# Nanobody mutations against a bacterial KTSC domain-containing protein

Target, a KTSC domain-containing protein from bacteria: MEMISVNSSHIEAIGYDEDKAVLIIEFLSGAAYEYYDIPSYMFDELMSADSKGTYANENLYKRLGQSRIR

Starting nanobody binder, numbered sequentially rather than by an antibody scheme: QVQLVESGGGLVQAGGSLRLSCAVSGRDLSRSILGWFRQAPGKEREFVATIIWRDGATLYADSVKGRFTISRDTAKNMVFLQMNSLKIEDTALYYCAVREKPSYRSLVRAGKYDYWGQGTQVTVSS

Structure prediction before any mutation:
Amino acid sequence: MEMISVNSSHIEAIGYDEDKAVLIIEFLSGAAYEYYDIPSYMFDELMSADSKGTYANENLYKRLGQSRIR
Amino acid sequence: QVQLVESGGGLVQAGGSLRLSCAVSGRDLSRSILGWFRQAPGKEREFVATIIWRDGATLYADSVKGRFTISRDTAKNMVFLQMNSLKIEDTALYYCAVREKPSYRSLVRAGKYDYWGQGTQVTVSS
């Protein structure tokens, strides 16, 4: 999975597997999380957001379908 | 019309450095994604690096990560590829490409890029 390095106050990189509908966020802290059942339009919205942290907080961080992977 | 002009290629010894430039004209890049691809003789065009123009987010091929840096100058509509620690395997014709669609998927796929330059040759010798 290709991890795109982004400019954000707490996100280091974002990756998306369209076939599995899995989004990965790597944080500047060193932690990484997988988010399940993410449609491609949400990935595109996240990548185009003015604040990726705000978008993720409103749409991703509170979802039950997630796992910490590092 | 959209024109992409690469420059900065040449002959360099292994371990050396080169900086490639790509001047883009005829297009507002604010919603564009720009990439560098390369092609060695007899091989398919290979992804090297991409940059999202709007915010500077980047992606690199594993083979170049840590050695190559893509950057942009938004005032001059230019994209650069700084290539350090060059290897013989980096020998190729290097192309600059522009993708206009606002999708952030399949950034490594050459077929997703709409406009291409003529290429600049990089030759790494032992």
């Amino acid at each position: 999975m290709e991890m795109i390095s982004v400019n954000s106050s707490h996100i280091e990189a974002i990756g998306y597997d369209e076939d599995k509908a899995v989004l990965i966020i790597e944080f500047l802290s060193g932690a990484a999380y997988e988010y399940y059942d993410i449609p491609s339009y949400m990935f595109d919205e996240l990548m185009s957001a003015d604040s990726k942290g705000t978008y993720a907080n409103e749409n991703l961080y509170k979802r039950l379908g997630q796992s910490r992977i590092r | 019309q959209v024109q992409l002009v690469e420059s900065g290629g040449g002959l360099v010894q292994a371990g050396g450095s080169l900086r490639l430039s790509c001047a883009v004209s005829g297009r507002d890049l604010s919603r564009s994604i720009l990439g560098w691809f390369r092609q060695a003789p007899g091989k398919e065009r290979e992804f090297v690096a991409t940059i999202i123009w709007r915010d500077g987010a980047t992606l690199y091929a594993d083979s170049v990560k840590g050695r190559f840096t893509i950057s942009r100058d938004t005032a001059k509509n230019m994209v650069f590829l700084q290539m350090n620690s060059l290897k013989i395997e980096d020998t190729a014709l290097y192309y600059c490409a522009v993708r206009e669609k606002p999708s952030y998927r399949s950034l490594v796929r050459a077929g997703k890029y709409d406009y291409w330059g003529q290429g600049t040759q990089v030759t790494v010798s032992s």

All structures and binding outcomes here are computed predictions, with no experiment behind them.

## S103N

The binder's S103, in CDR3, only grazes the target's D44. Is S103N predicted to be deleterious to binding?

Prediction: No, it is neutral, and the starting design stays. N103 also just brushes D44, so swapping one small polar side chain for another seems to matter little at this edge.

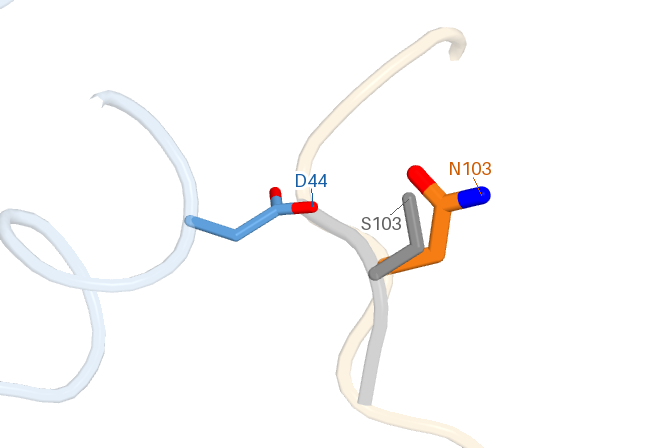
S103N beside the target's D44, with the old side chain gray, the new one orange and target residues blue. These views use one predicted model apiece and draw its polar contacts as dashes; a bond that most other predictions lack is treated as absent in the text.

## R105Y and L107F

In CDR3, the binder's R105 lies against the target's Y16, E18, S40 and F43 and forms salt bridges with E18 and D44. The binder's L107 rests on the target's I4. Is predicted binding gained or reduced with R105Y and L107F?

Prediction: Greatly reduced, and both are dropped. No reliable bound pose emerges. Losing the positive charge between acidic residues is a likely cause, though the bulkier F107 could contribute.

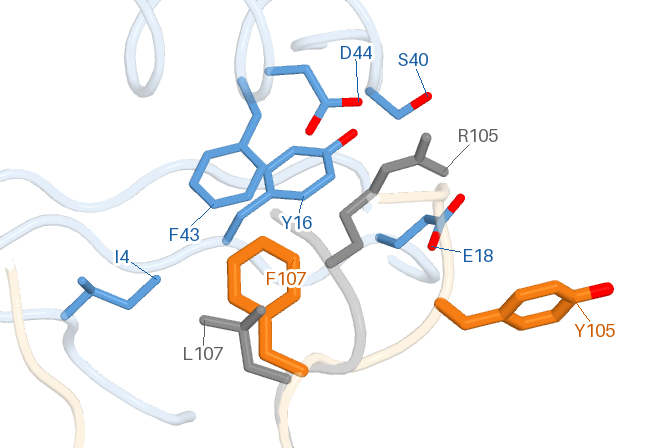
R105Y and L107F laid onto the earlier pose, near the target's I4, Y16, E18, F43 and D44.

## S103H and R105I

The binder's S103 skims the target's D44, while R105 pairs with both D44 and E18. True or false: compared with the best design so far, S103H with R105I changes predicted binding very little.

Prediction: False; binding deteriorates sharply, and neither is kept. The design cannot be placed on the target with confidence. Isoleucine has no charge to offer the acids, which may explain this, but the effect of H103 cannot be separated out.

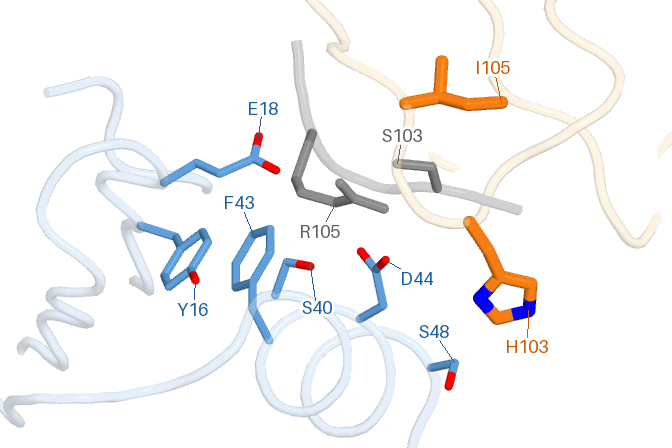
S103H and R105I laid onto the earlier pose, near the target's Y16, E18, F43 and D44.

## Y104K

The binder's Y104, in CDR3, nestles against the target's helical residues F43, D44, M47 and S48, and its backbone hydrogen-bonds to D44. Is Y104K predicted to be deleterious to binding?

Prediction: Yes, severely, so Y104 stays. The bound arrangement becomes uncertain. A flexible, charged lysine is probably a poor substitute for a flat ring against the greasy F43 and M47.

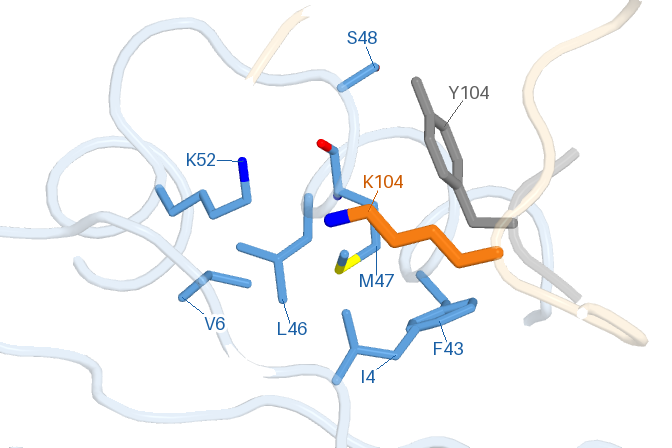
Y104K laid onto the earlier pose, near the target's F43, M47 and S48.

## R54K and S106Y

The binder's R54, in CDR2, forms a salt bridge with the target's D50 and a hydrogen bond to the backbone of S48. The binder's S106, in CDR3, has no lasting contact. Is predicted binding gained or reduced with R54K and S106Y?

Prediction: Gained, and this becomes the best design so far. K54 preserves the arginine's interactions, while Y106 reaches the target's E18, lying against it and hydrogen-bonding to it. That added contact is a plausible source of the gain, although neither mutation is tested alone.

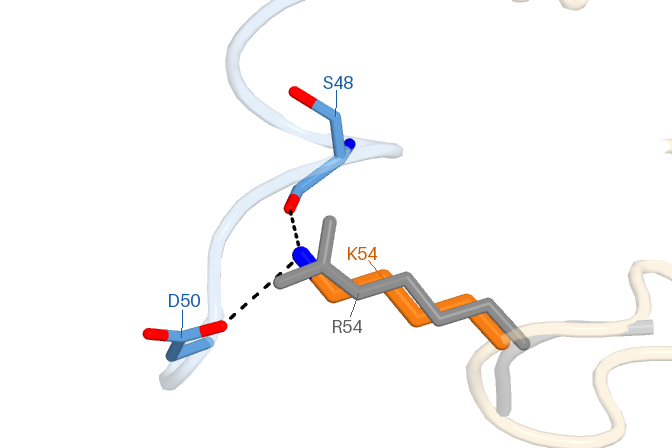
R54K with the target's S48 and D50.

## R105H

The binder's R105 now rests on the target's Y16, S40 and F43, still bridging to E18 and D44. True or false: compared with the best design so far, R105H changes predicted binding very little.

Prediction: False; binding deteriorates greatly, and R105 stays. H105 occupies the same site, but ordinary hydrogen bonds to E18 and D44 replace the salt bridges. A new hydrogen bond from the binder's L107 backbone to the target's E2 does not compensate. Histidine is shorter and mostly uncharged at neutral pH, so this lone mutation suggests that the site needs arginine's charge and reach.

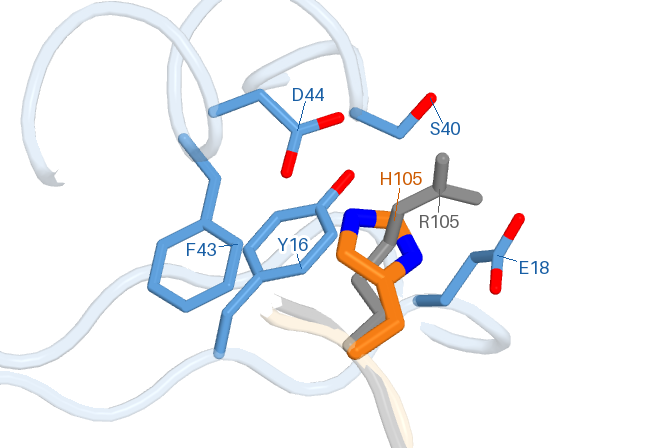
R105H among the target's Y16, E18, S40, F43 and D44.

## V108H

The binder's V108, in CDR3, leans on E2, in a loop at the start of the target chain. Is V108H predicted to be deleterious to binding?

Prediction: No, it is neutral, and it is not carried forward. H108 keeps the packing and adds a hydrogen bond to E2. Such a bond may gain little over those the groups could make with water.

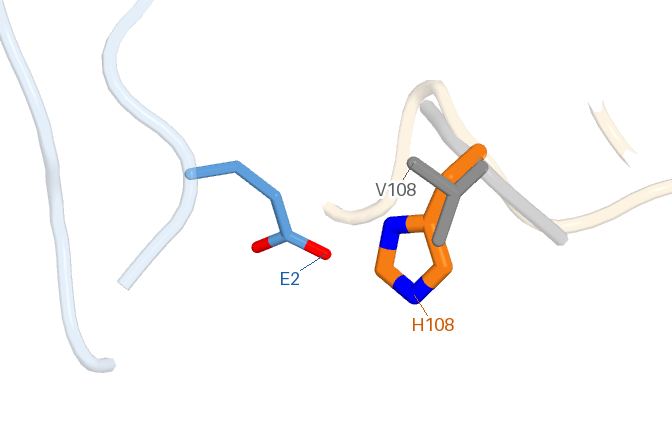
V108H beside the target's E2.

## L59P and Y104W

The binder's L59, in CDR2, sits against the target's E2, and Y104 covers the helical patch around F43 and M47. Is predicted binding gained or reduced with L59P and Y104W?

Prediction: Heavily reduced, and both are discarded. No dependable pose is found. Proline could distort the backbone beside the binder's T58, which bonds to the backbone of the target's S5, and tryptophan could be too large for the patch. Either or both may be responsible.

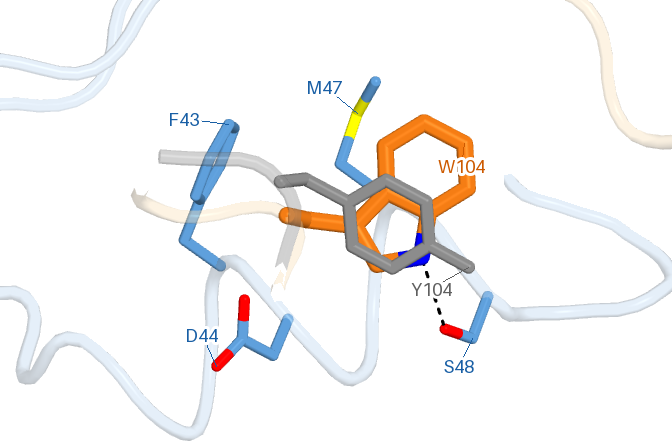
Y104W with the target's F43, D44, M47 and S48.

## D28T and V108S

The binder's D28, in CDR1, makes no persistent contact, while V108 rests on the target's E2. True or false: compared with the best design so far, D28T with V108S changes predicted binding very little.

Prediction: False; binding improves, and both are carried forward. T28 also stays clear of the target. S108 hydrogen-bonds to E2 through both side chain and backbone, and the backbones of the binder's Y106 and L107 now bond to E2 too. A small serine may let the loop close around the glutamate in a way that valine and histidine do not, though a contribution from D28T cannot be excluded.

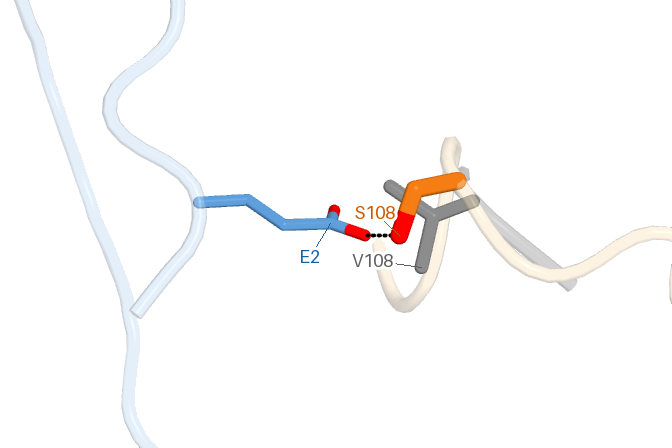
V108S beside the target's E2.

## R31K

The binder's R31, in CDR1, has no stable contact with the target. Is R31K predicted to be deleterious to binding?

Prediction: No, it is neutral, and R31 is retained. K31 likewise finds no partner. Keeping the same charge away from the interface would be expected to do little.

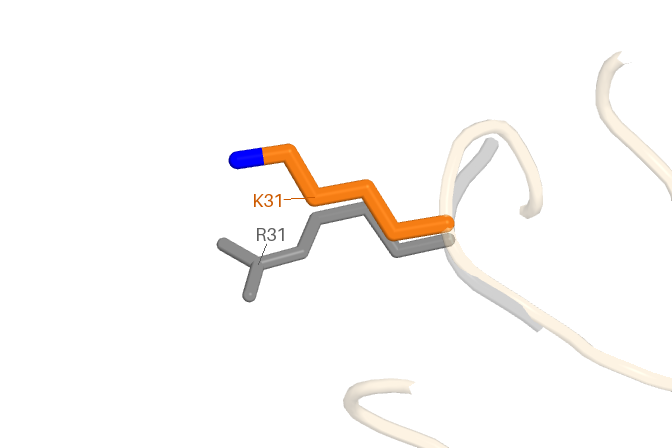
R31K, with no target residue close enough to be drawn.

## L59H and R105V

The binder's L59 touches the target's E2, and R105 holds E18 and D44 through salt bridges. Is predicted binding gained or reduced with L59H and R105V?

Prediction: Much reduced, and neither is kept. H59 still touches E2 and adds a hydrogen bond to the target's M3 backbone, while the binder's Y106 loses its backbone bond to E2. V105 lies against the target's Y16, E18 and F43 but cannot form salt bridges. Their loss fits the other results at 105, although H59 may share the blame.

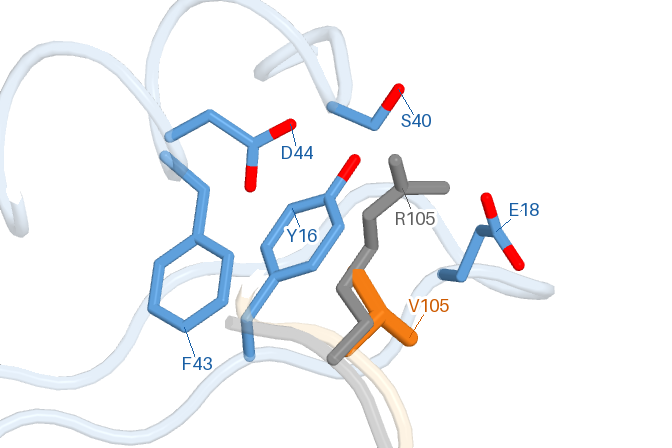
R105V among the target's Y16, E18, S40, F43 and D44.

## D55Y

The binder's D55, in CDR2, forms a salt bridge with the target's K52, and its backbone hydrogen-bonds to N7. True or false: compared with the best design so far, D55Y changes predicted binding very little.

Prediction: False; binding deteriorates drastically, so D55 stays. The model no longer settles on a trustworthy complex. Tyrosine removes the negative charge facing K52 and adds considerable bulk, and either change could unseat CDR2.

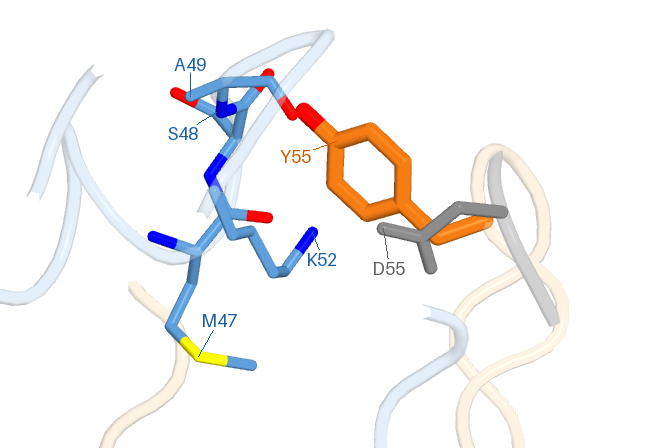
D55Y laid onto the earlier pose, near the target's M47, S48, A49 and K52.

## S103A and R109L

In CDR3, the binder's S103 makes glancing contact with the target's D44, and R109 has no regular partner on the target. Is S103A with R109L predicted to be deleterious to binding?

Prediction: Yes, deleterious, and both are dropped. A103 still grazes D44, and L109 stays out of contact, so the contacts do not explain the decline. Altered loop shape, or less positive charge near an acidic surface, might be involved.

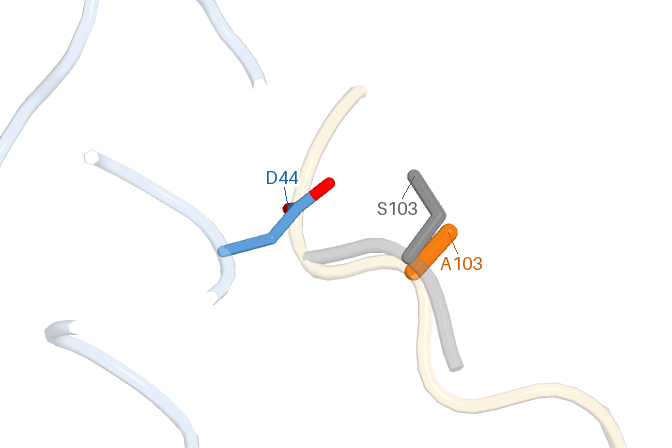
S103A beside the target's D44.

## I52N and Y104R

The binder's I52, in CDR2, lightly touches the target's I4 and M47, while Y104 lies against F43, D44, M47 and S48. Is predicted binding gained or reduced with I52N and Y104R?

Prediction: Steeply reduced, and the best design so far stands. No convincing pose remains. Both mutations put polar groups beside hydrophobic target residues. The result echoes Y104K, but the share due to I52N is unknown.

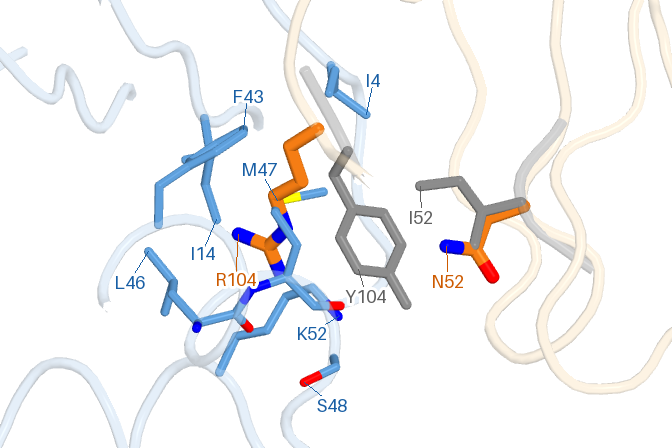
I52N and Y104R laid onto the earlier pose, near the target's I4, F43, M47 and S48.

## L59S

The binder's L59 rests against the target's E2. True or false: compared with the best design so far, L59S changes predicted binding very little.

Prediction: False; binding deteriorates greatly, and L59 stays. S59 hydrogen-bonds to the target's M3 backbone and touches I4, but it leaves E2, and the binder's Y106 loses its backbone bond to that residue. Leucine's nonpolar bulk probably supports this end of the target in a way that a new hydrogen bond cannot replace.

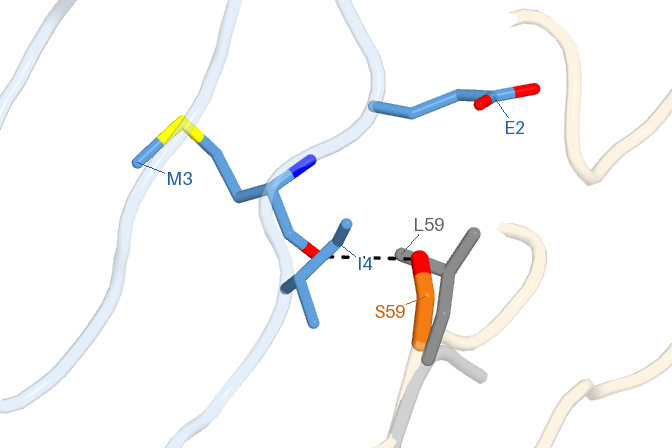
L59S with the target's E2, M3 and I4.

## Y106R

The binder's Y106 hydrogen-bonds to the target's E18 through its side chain and to E2 through its backbone. Is Y106R predicted to be deleterious to binding?

Prediction: No, it is neutral, and Y106 is kept. R106 retains the backbone bond and forms a salt bridge with E18. The extra charge may add little because the binder's R105 already pairs with that glutamate.

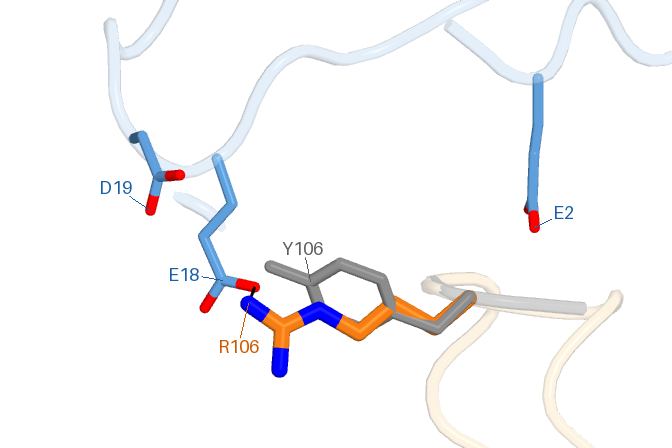
Y106R near the target's E2, E18 and D19.

## K101V

The binder's K101, in CDR3, has no sustained contact with the target. Is predicted binding gained or reduced with K101V?

Prediction: Gained, and the mutation is kept. V101 does not engage the target either, and the binder's Y106 loses its backbone bond to the target's E2, so the contacts do not account for the gain. Branched valine might steady the loop. Evidently, losing that bond need not be costly in itself.

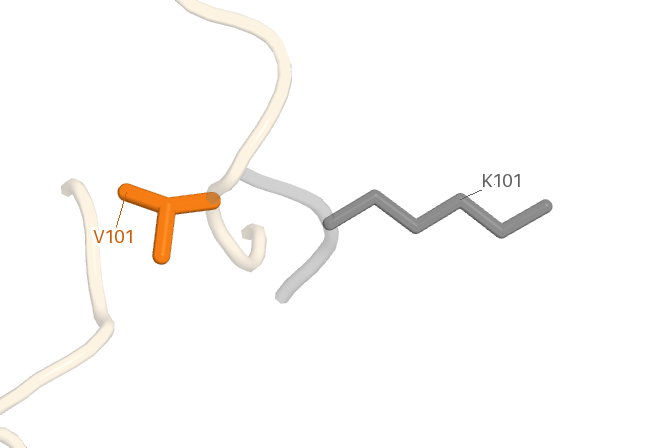
K101V, with no target residue close enough to be drawn.

## What this target wants from a binder

The best design overall carries D28T, R54K, K101V, S106Y and V108S. It has a confidently modelled interface and far better predicted binding than the start.

Final sequence: QVQLVESGGGLVQAGGSLRLSCAVSGRTLSRSILGWFRQAPGKEREFVATIIWKDGATLYADSVKGRFTISRDTAKNMVFLQMNSLKIEDTALYYCAVREVPSYRYLSRAGKYDYWGQGTQVTVSS

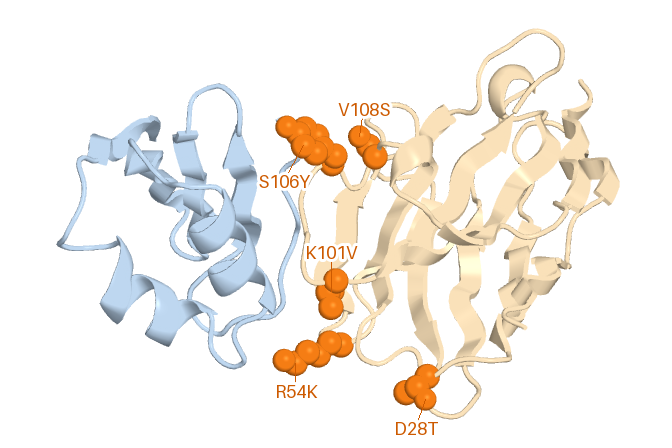
The final complex, with the target pale blue, the binder pale orange and side chains that differ from the start shown as orange spheres.

The predictions favor a CDR3 anchored by tyrosine at 104, against the target's F43 and M47, and arginine at 105, bridging the target's E18 and D44. At binder position 106, tyrosine and arginine serve about equally in reaching E18. The best design also places L107 on the target's I4 and a small, polar serine at 108, where the loop hydrogen-bonds to E2. Valine is favored over lysine at 101, for reasons the contacts leave open.

In CDR2, the predictions favor complementary charges: lysine or arginine at 54 facing the target's D50, and aspartate at 55 facing K52. Leucine is preferred at 59. The binder's A57 rests on the target's V6, and T58 pairs backbone to backbone with S5, though neither is varied here.

The modelled results argue against removing the charge at 55 or 105, putting a charged side chain at 104, or shrinking L59 to serine. They also caution against judging a mutation by added hydrogen bonds alone, since these do not make up for losing a well-placed salt bridge or a well-fitted nonpolar side chain.